# Designing a minibinder against a RiboL-PSP-HEPN domain protein

The starting design was a 73-residue minibinder that laid two helices against its target, a RiboL-PSP-HEPN domain-containing protein from Mycobacteriaceae. All structures and binding effects described here, however plausible, came from prediction and were never measured.

Target sequence: MTACAPDPDIVQAVFDDHAAIVAHLQNAGELSYSTTLESTFPKVMLLAAASNLEEQIKAAVIAFVRKTAGDSEEVVNFLRNKAIERQYHTFFQWDGKNANQFFSLFGENFKKRMKEIVDADPELRQSIRDFLDLGNARNSLVHGDYAAAAMDKSALDVLSQYHSACVFVRRLEATFSACAAER

Starting design: DDDDKKDAARQIFFRFLMRFLRRILRFLRDNGDEEMLDRFVRFMRRVIRFFFSLFGDDDDDDEDAEAFMREFF

Modelled complex:
């Protein structure tokens, strides 16, 4: 069974539910619970954002492979299983400033095309930085930096970075679609 | 090696987070606030699914998450 692509709005829903729960605990006088929940929530938001973006990127690559592989299910499944699933964290230089390592996976022509698009679009450049920063922060959290990653980012900062990162995902999807159509 | 250390660190973090969230869950159950309990359960289910999506085996992620939730709730 393959994982379903996550709803892009679910990260916002997690943020909204948390806000309601915190308000309820405060109104009930449970300040210890509400304070502790607030202190852990930026990490929860980071998990939500990182999980959702990973699934979106993998889905975008799979969709591109499907469109360009002549609808052969066996080719799509081979690439999914050997090149995409469990390889996501190798796609990017997470502590870097650009996604050129990822673009080069699709060849030098694609990399050149994406670099031109990125160079022309400051919002997209910032989106890629936010995408990489979220992934880097998640890596720090997971690797035992738990206390140190008690987060320079608020939950709202993470939500804002997530929405920014989605600009990169949407542009990548559009560029993949254009490449597939030009065949 | 480094993969084994990452797995252990993830499990320690996840267990800590789940123990804390269970205390809030118990508070909401004990105080009979069914509307907020439903929102909190939904919130916790999403957190659990995100964890398994990030760290689990892709073939089993949904099944493993559901099994965990049955044991946890």
């Amino acid at each position: 069974m393959t994982a379903c692509a996550p709803d892009p709005d679910i990260v916002q829903a997690v943020f909204d539910d948390h806000a309601a729960i915190v308000a309820h605990l405060q109104n009930a006088g449970e300040l210890s619970y509400s304070t502790t929940l607030e202190s852990t929530f930026p990490k929860v938001m980071l998990l939500a954002a990182a999980s959702n973006l990973e699934e979106q990127i993998k889905a975008a690559v799979i969709a591109f492979v499907r469109k360009t592989a002549g609808d052969s299910e066996e080719v799509v499944n081979f690439l999914r299983n050997k090149a995409i699933e469990r390889q996501y964290h190798t796609f990017f230089q997470w502590d870097g400033k650009n996604a050129n390592q990822f673009f080069s996976l699709f060849g030098e022509n694609f990399k050149k095309r994406m670099k031109e698009i990125v160079d022309a679009d400051p919002e997209l450049r910032q989106s890629i930085r936010d995408f990489l920063d979220l992934g880097n922060a998640r890596n720090s959290l997971v690797h035992g930096d738990y206390a140190a990653a008690a987060m320079d980012k608020s939950a709202l900062d993470v939500l804002s970075q997530y929405h920014s990162a989605c600009v990169f995902v949407r542009r990548l999807e559009a560029t993949f679609s254009a490449c597939a159509a030009e065949r | 090696d480094d993969d084994d250390k990452k797995d252990a660190a993830r499990q320690i973090f996840f267990r800590f987070l789940m123990r804390f969230l269970r205390r809030i869950l118990r508070f909401l159950r004990d105080n009979g606030d069914e509307e907020m309990l439903d929102r909190f359960v939904r919130f916790m289910r999403r957190v659990i699914r995100f964890f398994f999506s990030l760290f689990g085996d892709d073939d089993d992620d949904d099944e493993d998450a559901e099994a965990f939730m049955r044991e946890f709730f």

The binder's first helix ran from the target's V142 and Y146 toward its Y33. The second covered a largely nonpolar strip, including the target's V14, I21 and L47, while binder arginines 39, 42 and 46 formed salt bridges with the target's D17. Each candidate was built from the best design so far, the incumbent, and compared with it.

## The first helix

The first candidate changed L to Q at position 17, where the leucine had packed against the target's V44. The modelled interaction got stronger, and this became the incumbent. The glutamine only grazed the target's T40, so the contacts did not explain the gain.

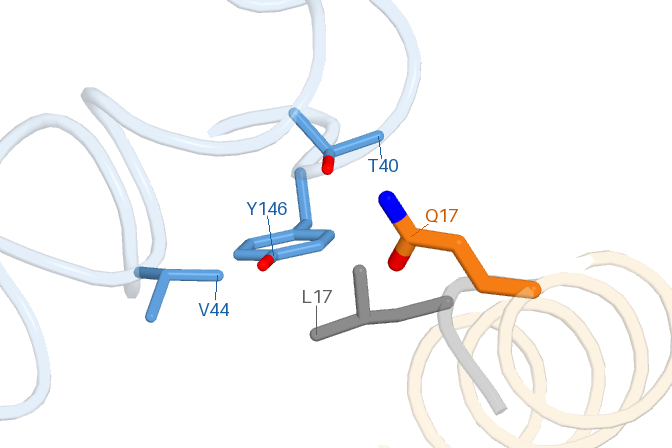
L to Q at position 17 beside the target's T40, V44 and Y146, with the old side chain gray, the new one orange and target residues blue. These views use one predicted model apiece and draw its polar contacts as dashes; the text counts only contacts that most of the models share.

Next came R to L at position 10 and L to V at position 21. The arginine had hydrogen-bonded to the backbone of the target's V142, and the leucine had brushed its L37. The pair scored below the incumbent and was dropped. The binder could not be placed with confidence, leaving the cause unclear.

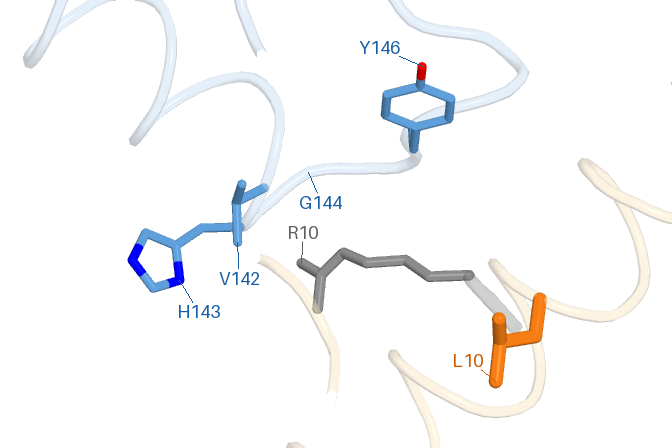
R to L at position 10, near the target's V142, H143 and Y146.

## The second helix and its neighbors

The third candidate combined S to Y at position 53 with L to N at position 54. The serine had hydrogen-bonded to the target's S51, and the leucine had rested against its L47, A50, S51 and R138. The calculation strongly favored the pair, and both changes were kept. The tyrosine packed along the target's S51, E54 and E55 and hydrogen-bonded to both glutamates and K58. The asparagine still touched the target's L47 and added hydrogen bonds to S51 and R138. This polar patch probably suited side chains that could both pack and hydrogen-bond, though neither change was tested alone.

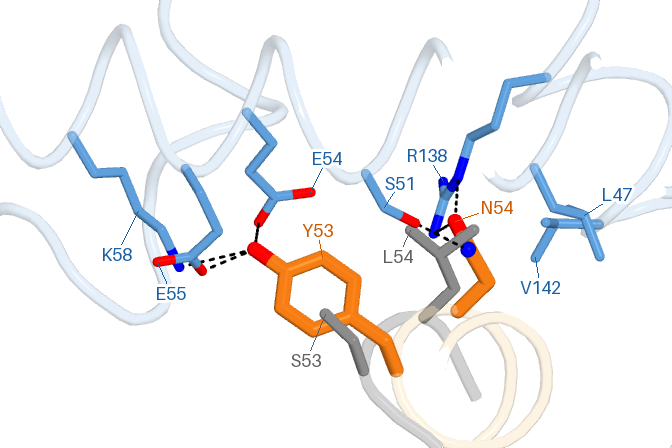
S to Y at position 53 and L to N at position 54, with the target's S51, E54, E55, K58 and R138.

Another candidate carried M to H at position 36 and F to G at position 43. The methionine had lain on the target's A20, I21 and H24, and the phenylalanine on its V14, D17, H18, I21 and F41. The modelled interaction became much weaker, so the incumbent stayed. Histidine retained most of its predecessor's partners, but glycine made no lasting contact. Having no side chain, it may have left a hollow and loosened the helix.

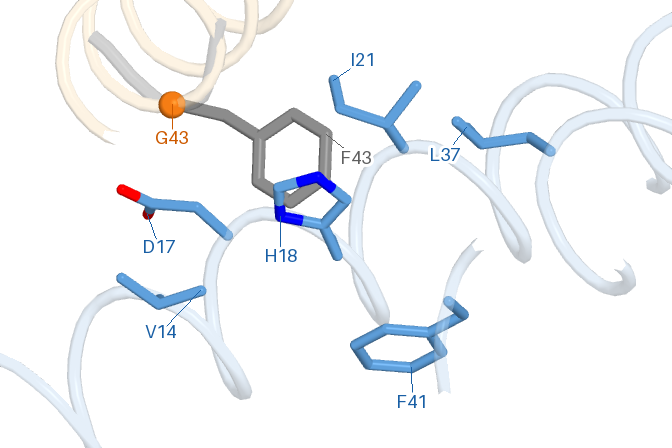
F to G at position 43, facing the target's V14, H18, I21 and F41.

R to N at position 46 came with F to I at position 50. The arginine had touched the target's I10 and V14 and paired with D17, while the phenylalanine had met its A48 and S51. This candidate scored about level and was not adopted. Asparagine kept the packing without the salt bridge, and isoleucine settled on the target's L47 and A48. Neighboring binder arginines may have made that bridge dispensable.

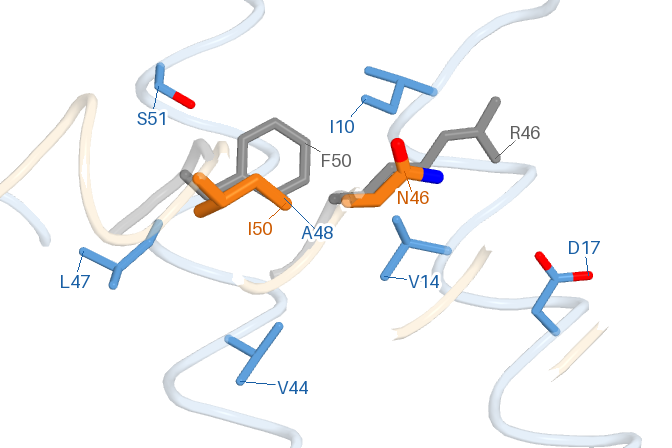
R to N at position 46 and F to I at position 50, with the target's I10, V14, D17, L47 and A48.

Y to R at position 53 and N to Q at position 54 replaced the tyrosine bonded to the target's E54, E55 and K58 and the asparagine bonded to its S51 and R138. The calculation disfavored this candidate, and it was discarded. Glutamine still bonded to R138, but arginine only skimmed the target's S51 and E55. Opposite charge alone had apparently not been enough to make a salt bridge.

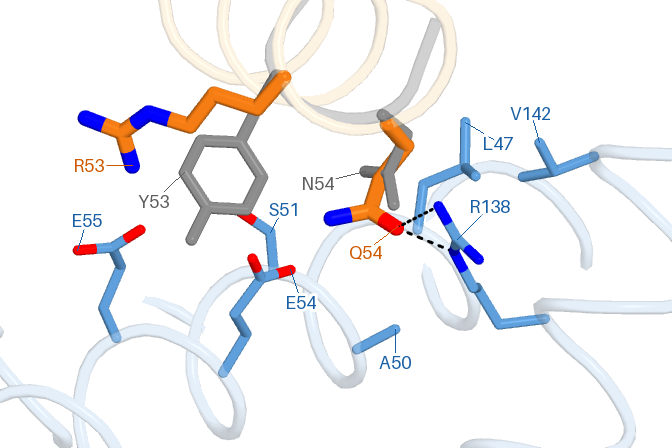
Y to R at position 53 and N to Q at position 54, near the target's S51, E54, E55 and R138.

## Contacts along both helices

The seventh candidate changed F to Y at position 13, L to I at position 28, F to W at position 43 and Y to R at position 53. On the target, the old residues had respectively met Y146 and A147, the edge of H24, the patch around V14 and I21, and the patch around E54 and E55. The predicted interaction was essentially unchanged, and the incumbent remained. Positions 13 and 28 kept their partners, and arginine again made little contact. Tryptophan added the target's L37 and a hydrogen bond to its V14 backbone, perhaps offsetting the loss at position 53.

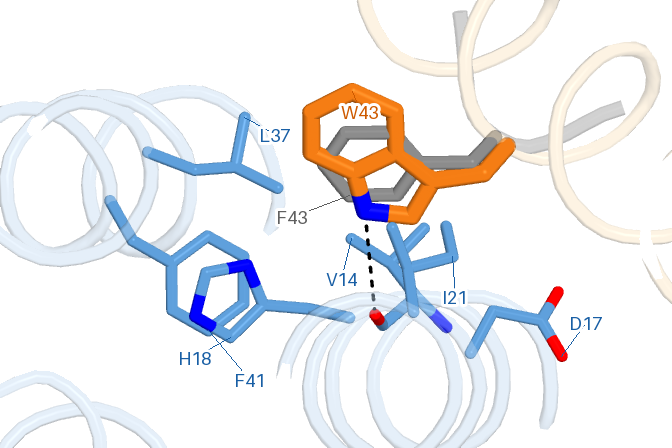
F to W at position 43, among the target's V14, H18, I21, L37 and F41.

R to E at position 10 reversed the charge of a residue that now lay against the target's Y146. The calculation showed no real preference, and arginine stayed. Glutamate packed on the same ring, suggesting that the sign of the charge mattered little here.

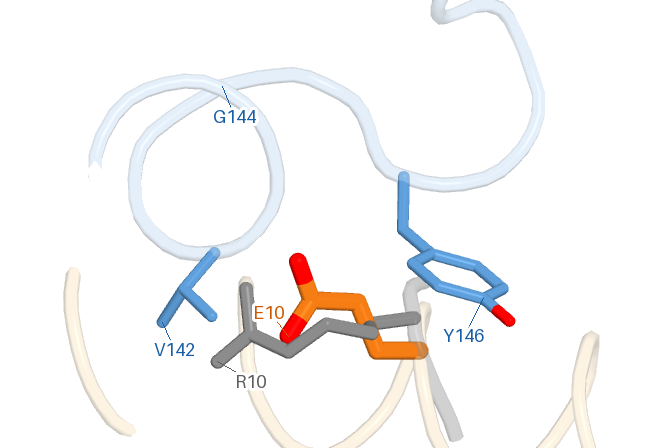
R to E at position 10, beside the target's V142, G144 and Y146.

F to V at position 50 was paired with N to E at position 54, altering the contacts with the target's A48 and S51 and with its L47, S51 and R138, respectively. The result scored about the same and was set aside. Valine packed on the target's L47 and A48. Glutamate formed a salt bridge with the target's R138 but sat near its E54, so attraction and repulsion may have cancelled.

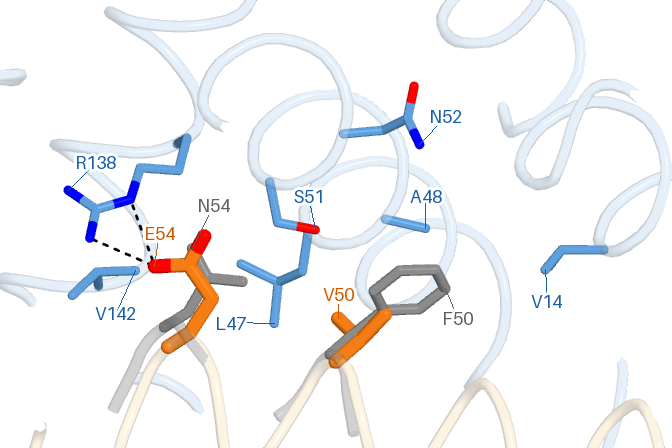
F to V at position 50 and N to E at position 54, with the target's L47, A48, S51 and R138.

The tenth candidate made R to P at position 39 and N to S at position 54. The arginine had touched the target's A20 and paired with D17; the asparagine had bonded to its S51 and R138. It scored far below the incumbent and was abandoned. Both new residues made only faint contact. Proline probably disturbed the helix, since it lacks a backbone NH, and serine may have been too short to reach its partners.

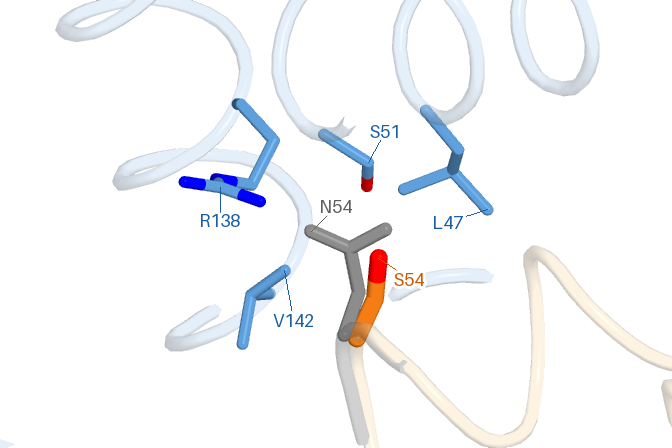
N to S at position 54, near the target's L47, S51, R138 and V142.

Then came D to E at position 3, F to Q at position 20, E to G at position 35 and N to H at position 54. Positions 3 and 35 had no persistent target contact, the phenylalanine had leaned on the target's T36, and the asparagine had bonded to its S51 and R138. The modelled interaction strengthened, and all four changes were carried forward. Positions 3 and 35 stayed clear of the target, and glutamine just grazed T36. Histidine packed against the target's L47, A50, S51 and R138, hydrogen-bonding to R138 and the L47 backbone. Its compact polar ring offered a plausible explanation, though its share was not isolated.

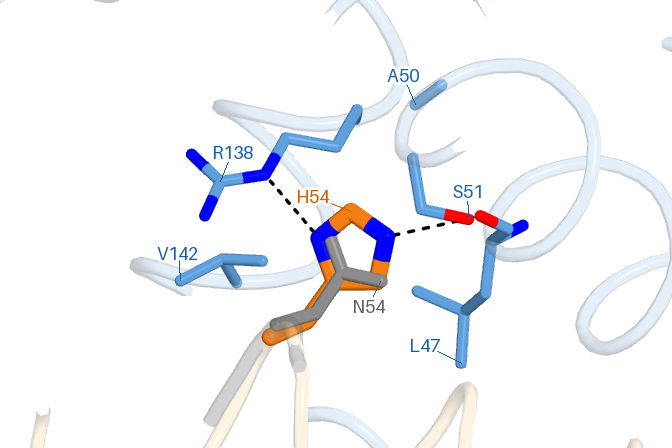
N to H at position 54, with the target's L47, A50, S51 and R138.

The next candidate changed R to V at position 46, V to I at position 47, Y to L at position 53 and H to Y at position 54. On the target, these residues had respectively engaged I10, V14 and D17; V44; S51, E54 and E55; and L47, A50, S51 and R138. The calculation heavily disfavored the set, and none was kept. Isoleucine still met V44, but valine retained only V14 and leucine scarcely reached S51. Tyrosine bonded to the target's backbone but no longer to R138. The combined loss of polar contacts was a likely cause.

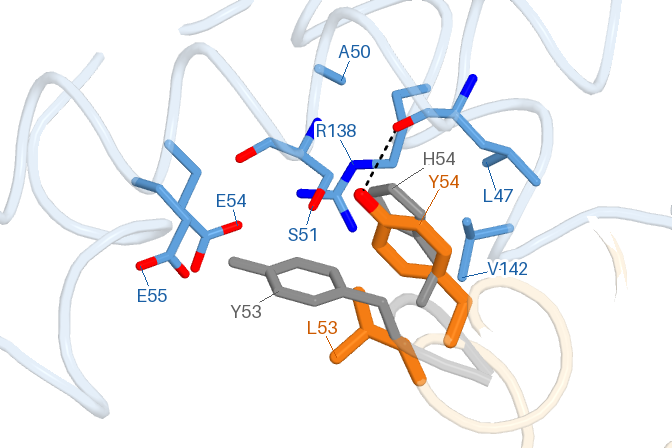
Y to L at position 53 and H to Y at position 54, with the target's L47, S51, E54, E55 and R138.

L to A at position 28 accompanied F to S at position 55. The leucine had lightly touched the target's H24, while the phenylalanine had nestled against its L47, V142 and Y146. The modelled interaction weakened sharply, and the incumbent held. No reliable pose emerged. Losing a large nonpolar anchor could account for this, although the alanine might also have contributed.

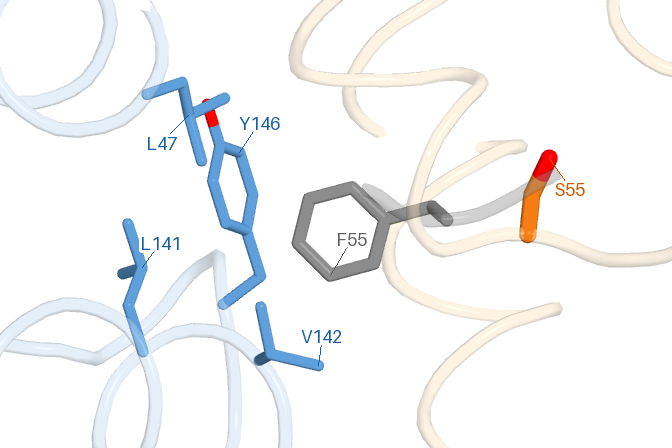
F to S at position 55, overlaid on the earlier design's pose beside the target's L47, L141, V142 and Y146.

M to F at position 36 and F to Q at position 43 revisited the residues covering the target's A20, I21 and H24 and its patch around V14 and F41. This candidate scored much like the incumbent and was not retained. The new phenylalanine met the target's A20 and H24, while glutamine packed on V14 and hydrogen-bonded to its backbone. Position 43 therefore seemed not to require a ring, at least in this pairing.

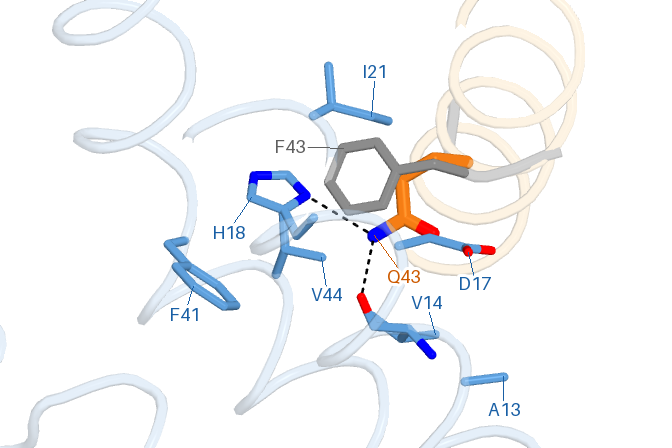
F to Q at position 43, near the target's V14, D17, H18 and I21.

## Around the target's D145 and Y146

A to R at position 9 was tried with F to W at position 51. The alanine had made no stable target contact, and the phenylalanine had only brushed the target's L47 and Y146. The pair scored above the incumbent and replaced it. Arginine formed a salt bridge with the target's D145, and tryptophan packed on its Y146. Both larger side chains probably helped by reaching surface that had been little used.

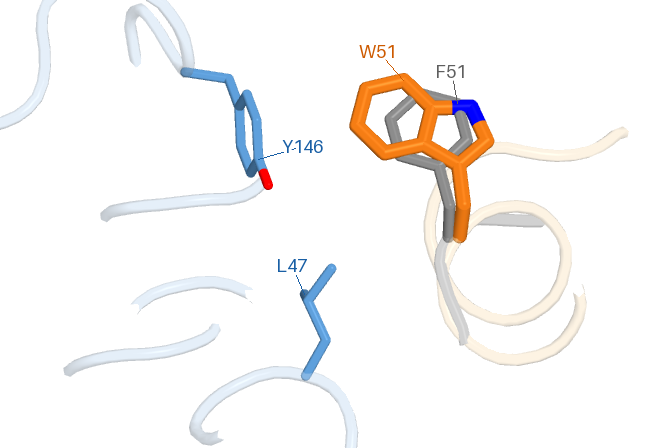
F to W at position 51, beside the target's L47 and Y146.

## What the target wants from a binder

That candidate was the best overall, scoring far above the start with a confidently predicted interface. It carried E3, R9, Q17, Q20, G35, W51, Y53 and H54 as its changes.

Final design: DDEDKKDARRQIFFRFQMRQLRRILRFLRDNGDEGMLDRFVRFMRRVIRFWFYHFGDDDDDDEDAEAFMREFF

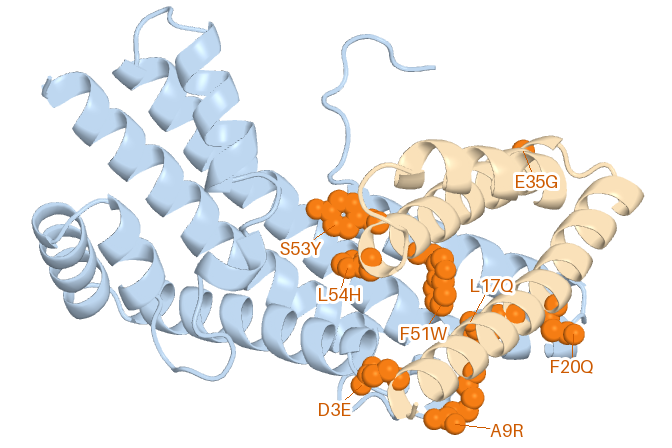
The final complex, with the target pale blue, the binder pale orange and side chains that differ from the start as orange spheres.

The predictions favor aromatic binder residues at positions 13, 51 and 55 around the target's Y146, with arginine at position 9 facing its D145. At the polar patch formed by the target's S51, E54, E55 and R138, they favor side chains that both pack and hydrogen-bond: tyrosine at position 53 and histidine or asparagine at 54. Binder positions 36 and 43 covered the strip around the target's V14 and I21 and appeared to need substantial side chains, though not necessarily aromatic ones. Arginines at 39, 42 and 46 complemented the target's D17, with 46 seemingly replaceable. Glutamine was favored over leucine at position 17, while positions 10 and 50 allowed some variety.

The calculations argue against glycine at 43, proline at 39, serine at 54 or 55, and giving up the tyrosine at 53. Each warning came from candidates with several changes, so the blame on any one residue remains an inference.